Q: The target is acyl carrier protein from Microbacteriaceae.

Target sequence: MKTIVPTSEHIASWIISRVAAYGEIDPGTFTVDTSLADLGFNSVYALTLCGDIEDAYDIDVDPTIIWDHPTIRGLASAVHEKIGHV

Starting binder: SKKNREILVSIMKDVLREMGEEEKIPEVEEAEDPEELLELFEELIGEYLKDPKKKELRDKAFNRFKKYLYKD

Predicted starting complex, target first:
Amino acid sequence: MKTIVPTSEHIASWIISRVAAYGEIDPGTFTVDTSLADLGFNSVYALTLCGDIEDAYDIDVDPTIIWDHPTIRGLASAVHEKIGHV
Amino acid sequence: SKKNREILVSIMKDVLREMGEEEKIPEVEEAEDPEELLELFEELIGEYLKDPKKKELRDKAFNRFKKYLYKD
């Protein structure tokens, strides 16, 4: 039986909504290629976003994932791959 | 774990640098007891996100810090 895995694009859209909510930023003002650091996302927001990812996708991630993948595109891709390895 | 502790120490150092409180970095680096590190983070996040509108974000950050601190 195959595990159903959301697409990287679906994950990216979800991350966009979380980033917009935490940063109080209009989602129309940034893209999946905008650096999270440029949006004012620091290590504390990284910690909370990481927790939201764990809750939403039932995976175990280190906060370093956000430092290693500093754009929403890269982060979504990394999360997608991690879901596949569970 | 030791790896998770290093990650969390790095997070605290970034926050201290953002707040202009770099003189406190040695205290965080020297904290060997998880309970001591957690207490330091609680004080730090209380100051960093002191805005009442950010209470939920502050609570989430504390709970996630604690989870990773004690995670195997």

A: All structures and outcomes here are computed predictions, untested by experiment.

Q: Binder Y68, in helix 4, touches target L47, E54 and P63 and hydrogen-bonds to the V61 backbone. Does Y68F enhance predicted binding?

A: No, it is essentially unaltered. Phenylalanine rests against target D62 and P63, so the hydroxyl seems dispensable. The starting design stays.

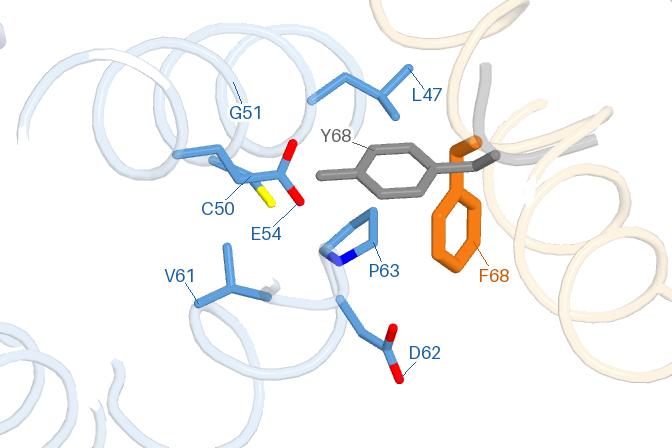
Y68F near target V61, D62 and P63, with the old side chain gray, the new one orange and target residues blue. Here and below, any dashes link polar atoms that lie close in one sampled model; only those that persist from model to model count as bonds in the text.

Q: Binder V15 grazes target V44, while F65 and Y68 both touch target L47. Is V15I+F65P+Y68L predicted to bind more strongly or weakly than the start?

A: Far more weakly, with no reliable placement on the target. Proline may disrupt helix 4, though its effect is not isolated.

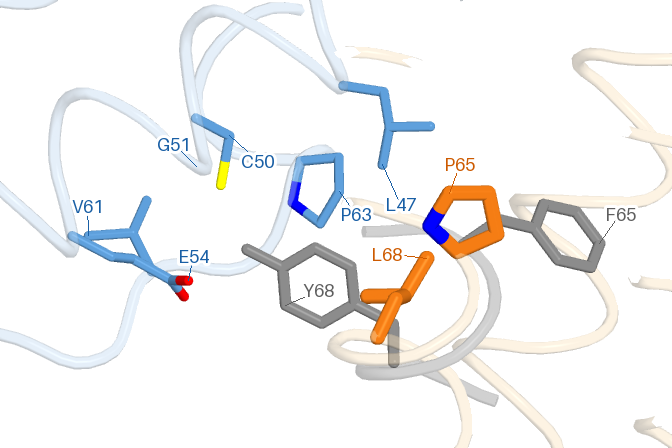
Y68L and F65P near target L47, E54 and P63.

Q: Binder R64, in helix 4, touches target L47 and G51, hydrogen-bonds to the G51 backbone and forms a salt bridge with D55. Would R64F help or hurt?

A: Help, by the prediction. The ring lies against target L47, C50, G51, E54 and P63, and covering this largely nonpolar patch probably outweighs the lost polar bonds. This becomes the best design so far.

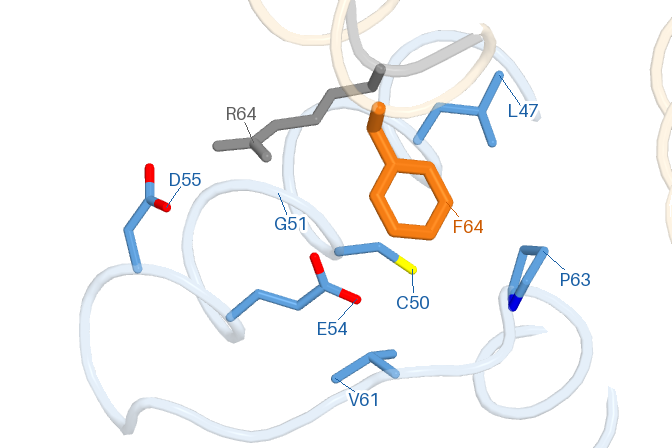
R64F among target L47, C50, G51, D55 and P63.

Q: Binder F64 covers that patch, and loop residue K71 pairs with target D60. True or false: F64W+K71H changes predicted binding very little.

A: False; it deteriorates sharply. Tryptophan keeps most contacts and hydrogen-bonds to target E54, but histidine makes no lasting contact. The lost salt bridge or the bulkier ring could be responsible.

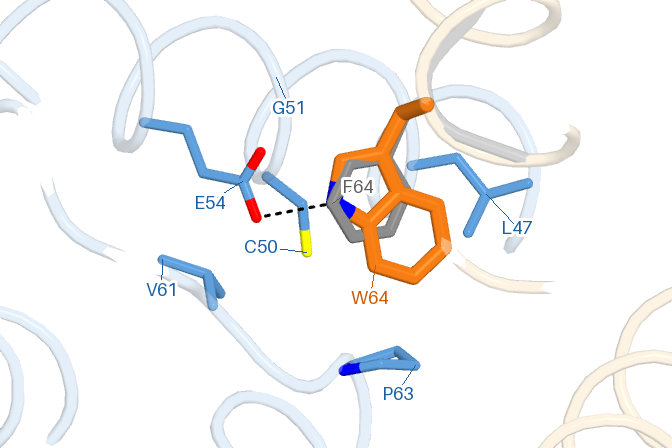
F64W beside target L47, C50, E54 and P63.

Q: Binder S10 has no stable contact, loop residue K54 hydrogen-bonds to target Y45 and the Y22 backbone, and F64 covers its patch. Would S10M+K54W+F64I be a step backward?

A: Yes, predicted binding worsens. Methionine finds no partner, tryptophan touches target E24, and isoleucine meets target L47, T48 and G51 but misses C50, E54 and P63. Either set of lost contacts could matter.

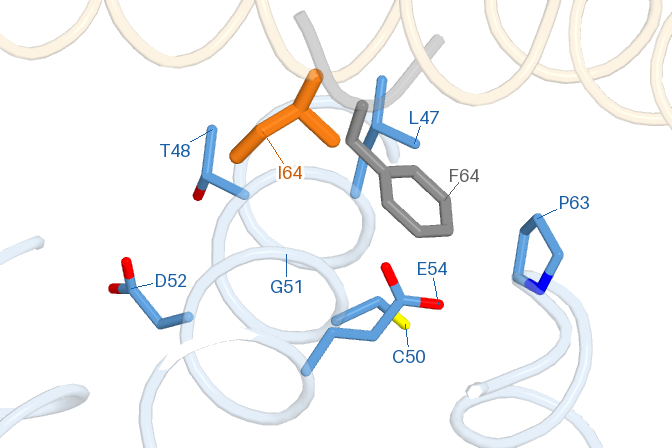
F64I near target L47, T48 and G51.

Q: Binder L57, in helix 4, touches target Y22, Y45 and T48, with K54 and F64 as before. Does K54Y+L57W+F64Y enhance modelled binding?

A: No, it is much the same. Binder Y54 only brushes the target, W57 keeps leucine's partners, and Y64 retains the patch while hydrogen-bonding to the target V61 backbone. Gains and losses may cancel. R64F remains the only substitution kept.

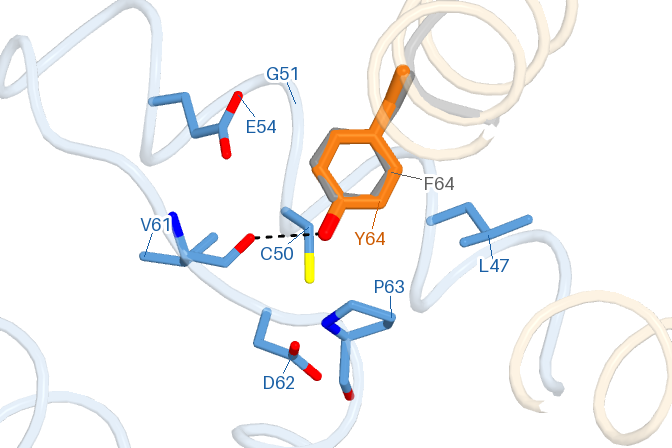
F64Y near target L47, V61 and P63.

Q: Binder F64 spans target L47 to P63. Is F64L alone predicted to be stronger or weaker than the best design so far?

A: Weaker. Like isoleucine, leucine touches only target L47, T48 and G51. Being nonpolar seems insufficient without the ring's reach.

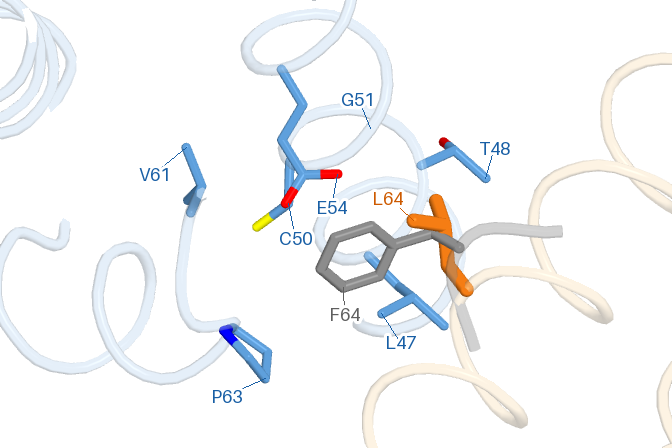
F64L amid target L47, T48, G51 and P63.

Q: Binder I11, in helix 1, touches target S43, L47 and P63. Would I11V help or hurt?

A: Neither, really, in the model. Valine trades target P63 for W67, apparently an even nonpolar exchange. I11 stays.

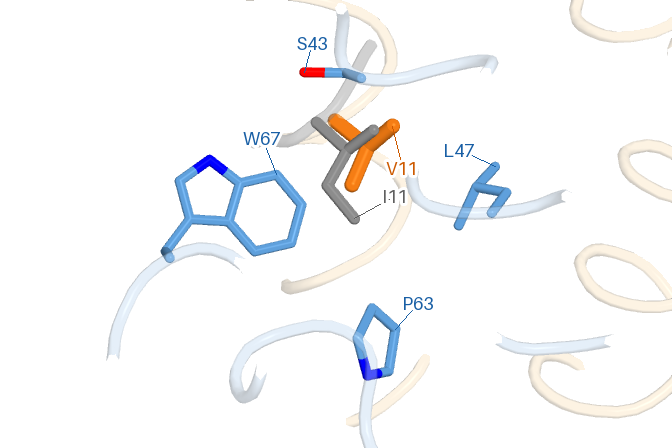
I11V near target S43, L47, P63 and W67.

Q: Binder S10 lacks a partner, and F64 covers the patch around target C50. True or false: S10L+F64N changes predicted binding very little.

A: False; it deteriorates. Leucine gains no contact, and asparagine touches only target L47. A small polar group probably covers this surface poorly, though two residues changed.

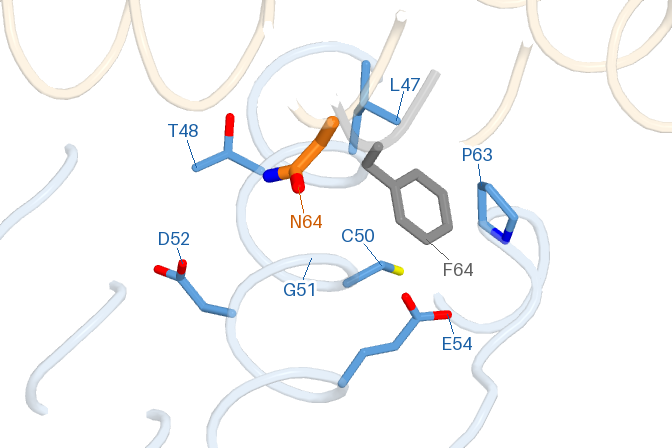
F64N near target L47, C50 and P63.

Q: Binder E18, in helix 1, skims target N42 and S43. Would E18D be a step backward?

A: No, the prediction is more like standing still. The shorter aspartate loses touch, suggesting those light contacts contribute little. E18 stays.

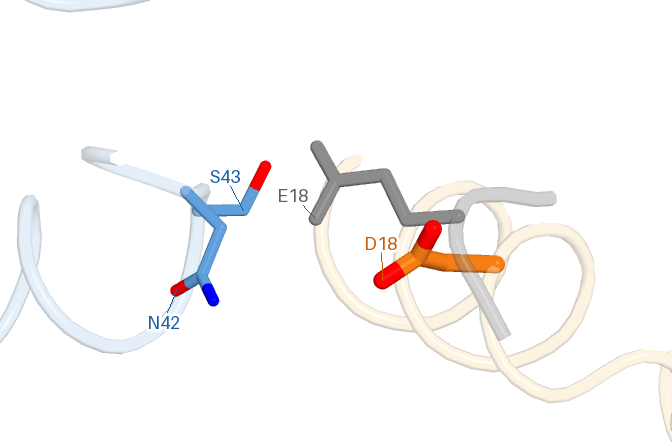
E18D beside target N42 and S43.

Q: Binder Y48, in helix 3, hydrogen-bonds to target N42 and touches V44. Binder A61 grazes target V44, L47 and T48, and F65 meets L47. Does Y48F+A61L+F65R enhance predicted binding?

A: No, it is greatly diminished, and no dependable bound arrangement emerges. Bulk at 61 or charge near target L47 might interfere, but the substitutions cannot be separated.

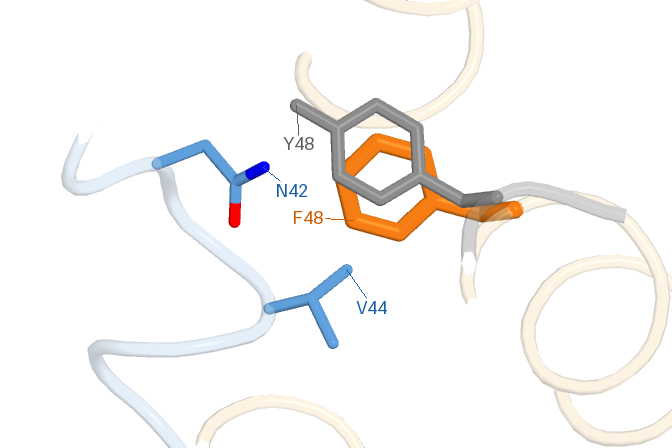
Y48F laid onto the earlier design's pose, near target N42 and V44.

Q: Binder F65, in helix 4, leans on target L47. Is F65M predicted to be stronger or weaker?

A: Neither, about on par with the best design so far. Methionine keeps that contact, so a flexible nonpolar chain seems adequate. F65 stays.

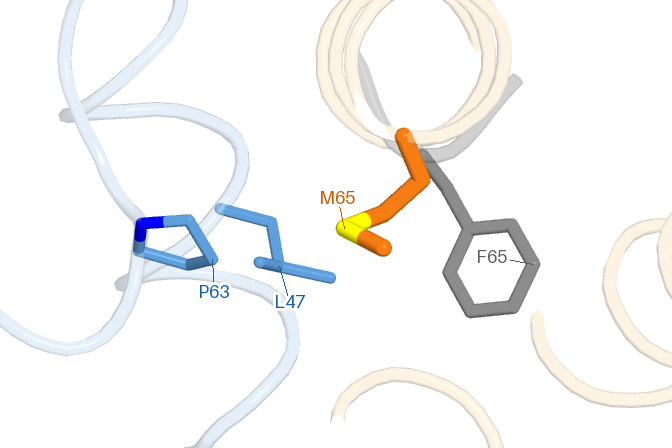
F65M near target L47 and P63.

Q: Binder K71 forms a salt bridge with target D60. Would K71R help or hurt?

A: It is predicted to help. Arginine pairs with both target E54 and D60 and hydrogen-bonds to the V61 backbone. Its broad charged tip probably serves several oxygens at once. K71R joins R64F in the best design so far.

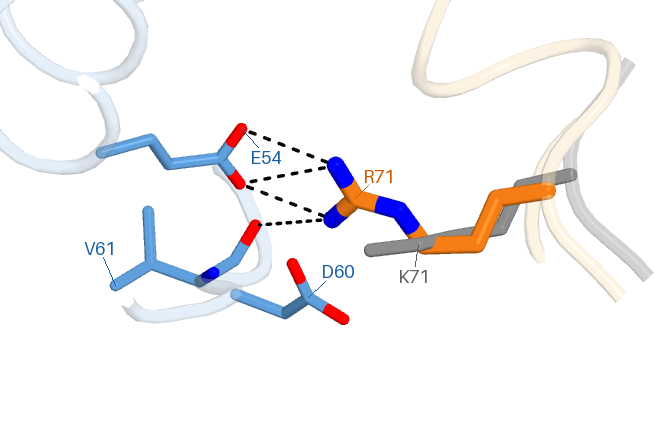
K71R with target E54, D60 and V61.

Q: Binder K3 in helix 1 and E42 in helix 3 now lack stable contacts, while L57 touches target Y22 and Y45 and makes a backbone hydrogen bond to T48. True or false: K3Y+E42R+L57I changes predicted binding very little.

A: False; it improves. Tyrosine brushes target D62 and T64, arginine has no steady partner, and isoleucine adds packing against target T48. Closer fit or extra positive charge near an acidic target may help, but no substitution can be singled out. All three are kept.

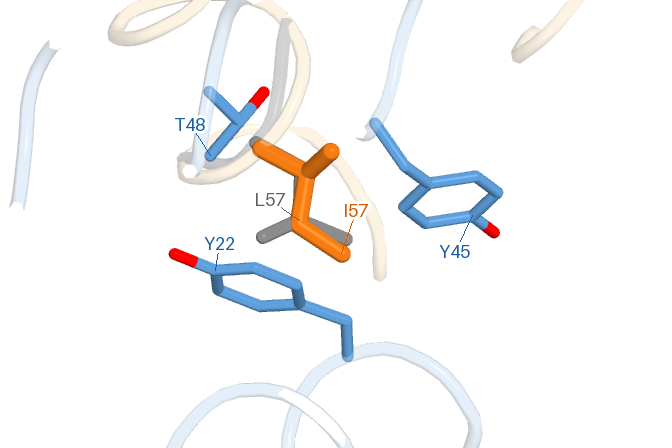
L57I against target Y22, Y45 and T48.

Q: Binder D14 grazes target S43, F64 covers its patch, and K67 pairs with target E54. Would D14N+F64Y+K67E be a step backward?

A: No, predicted binding holds about level. Asparagine still grazes target S43, and tyrosine again bonds to the V61 backbone. Glutamate puts like charge near target E54, a cost perhaps offset elsewhere. None is kept.

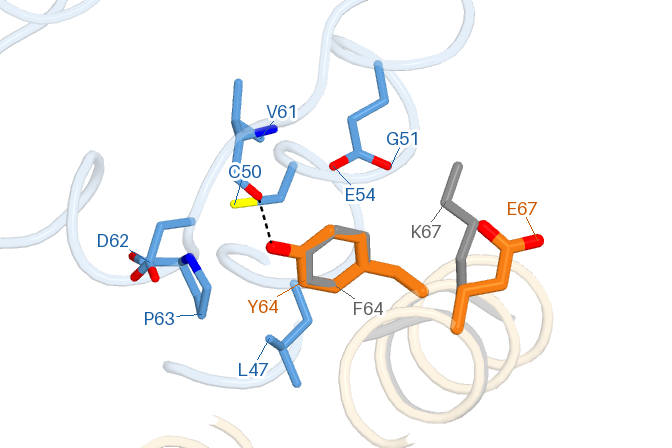
F64Y and K67E near target E54, V61 and P63.

Q: Binder S10 has no partner, while Y48 hydrogen-bonds to target N42 and touches V44. Does S10A+Y48A enhance predicted binding?

A: Yes, it does. Binder A10 settles against target W67, A48 only skims N42 and V44, and binder Y3 gains a hydrogen bond to target D62. Smaller side chains may let the helices seat better, though neither substitution is isolated. This is now the best design so far.

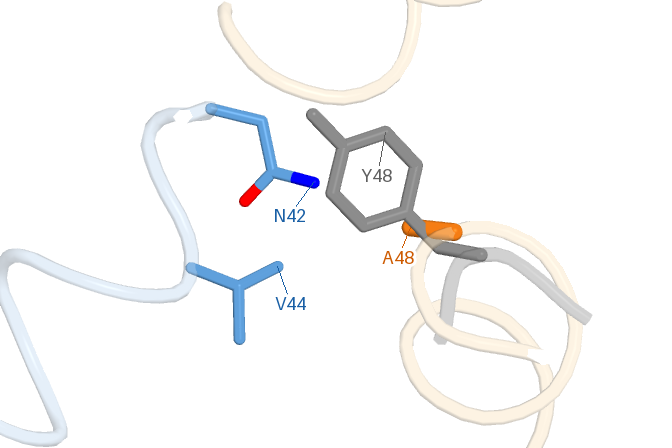
Y48A beside target N42 and V44.

Q: Binder K54 hydrogen-bonds to the target Y22 backbone. Is K54W predicted to be stronger or weaker?

A: Weaker. Tryptophan lies against target Y22 and E24 but loses the bond. Lysine may suit this acidic neighborhood better, though tyrosine was tolerated in an earlier combination, so the explanation is uncertain. K54 stays.

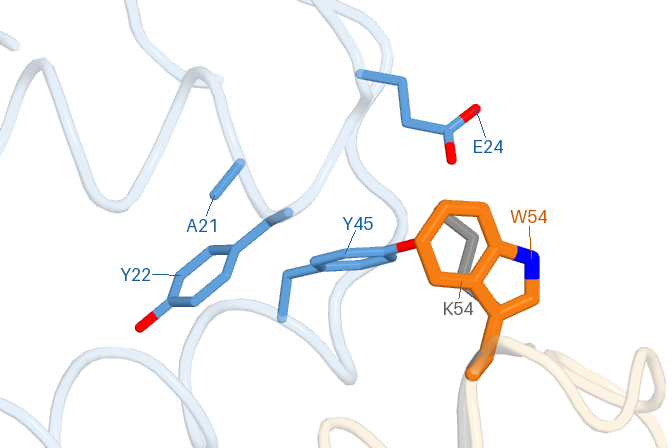
K54W near target Y22, E24 and Y45.

Q: Which design is best overall?

A: The one carrying K3Y+S10A+E42R+Y48A+L57I+R64F+K71R, with a confidently modelled interface and far better predicted binding than the start.

Final binder: SKYNREILVAIMKDVLREMGEEEKIPEVEEAEDPEELLELFRELIGEALKDPKKKEIRDKAFNFFKKYLYRD

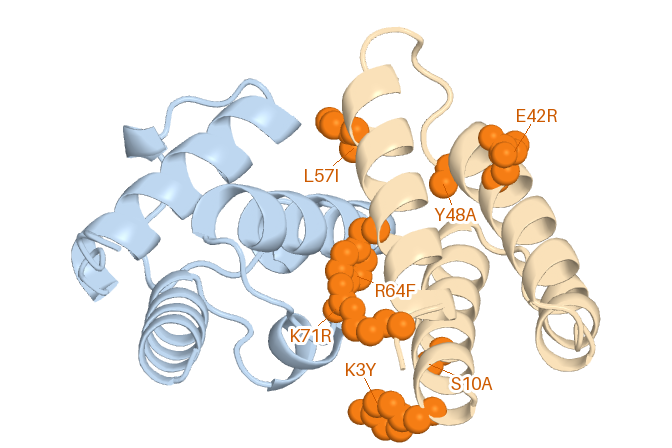
The final complex, with the target pale blue, the binder pale orange and side chains that differ from the start as orange spheres.

Q: What does this target want from a binder?

A: The predictions favor phenylalanine at binder 64, covering target L47, C50, G51 and P63, and arginine at 71, engaging target E54, D60 and the V61 backbone. Tyrosine at 64 appears tolerated in combinations.

Nonpolar residues support these anchors: binder I7, A10 and I11 around target W67, V15 and I45 at target V44, and I57 against target Y22, Y45 and T48. Binder K60 and K67 complement target D52 and E54. Alanines at 10 and 48 are favored as a pair, while 11, 18, 65 and 68 accept conservative changes.

The predictions argue against leucine at 64 and tryptophan at 54. Less certainly, because they came in combinations, they disfavor isoleucine, asparagine or tryptophan at 64, histidine at 71, leucine at 61, and proline or arginine at 65.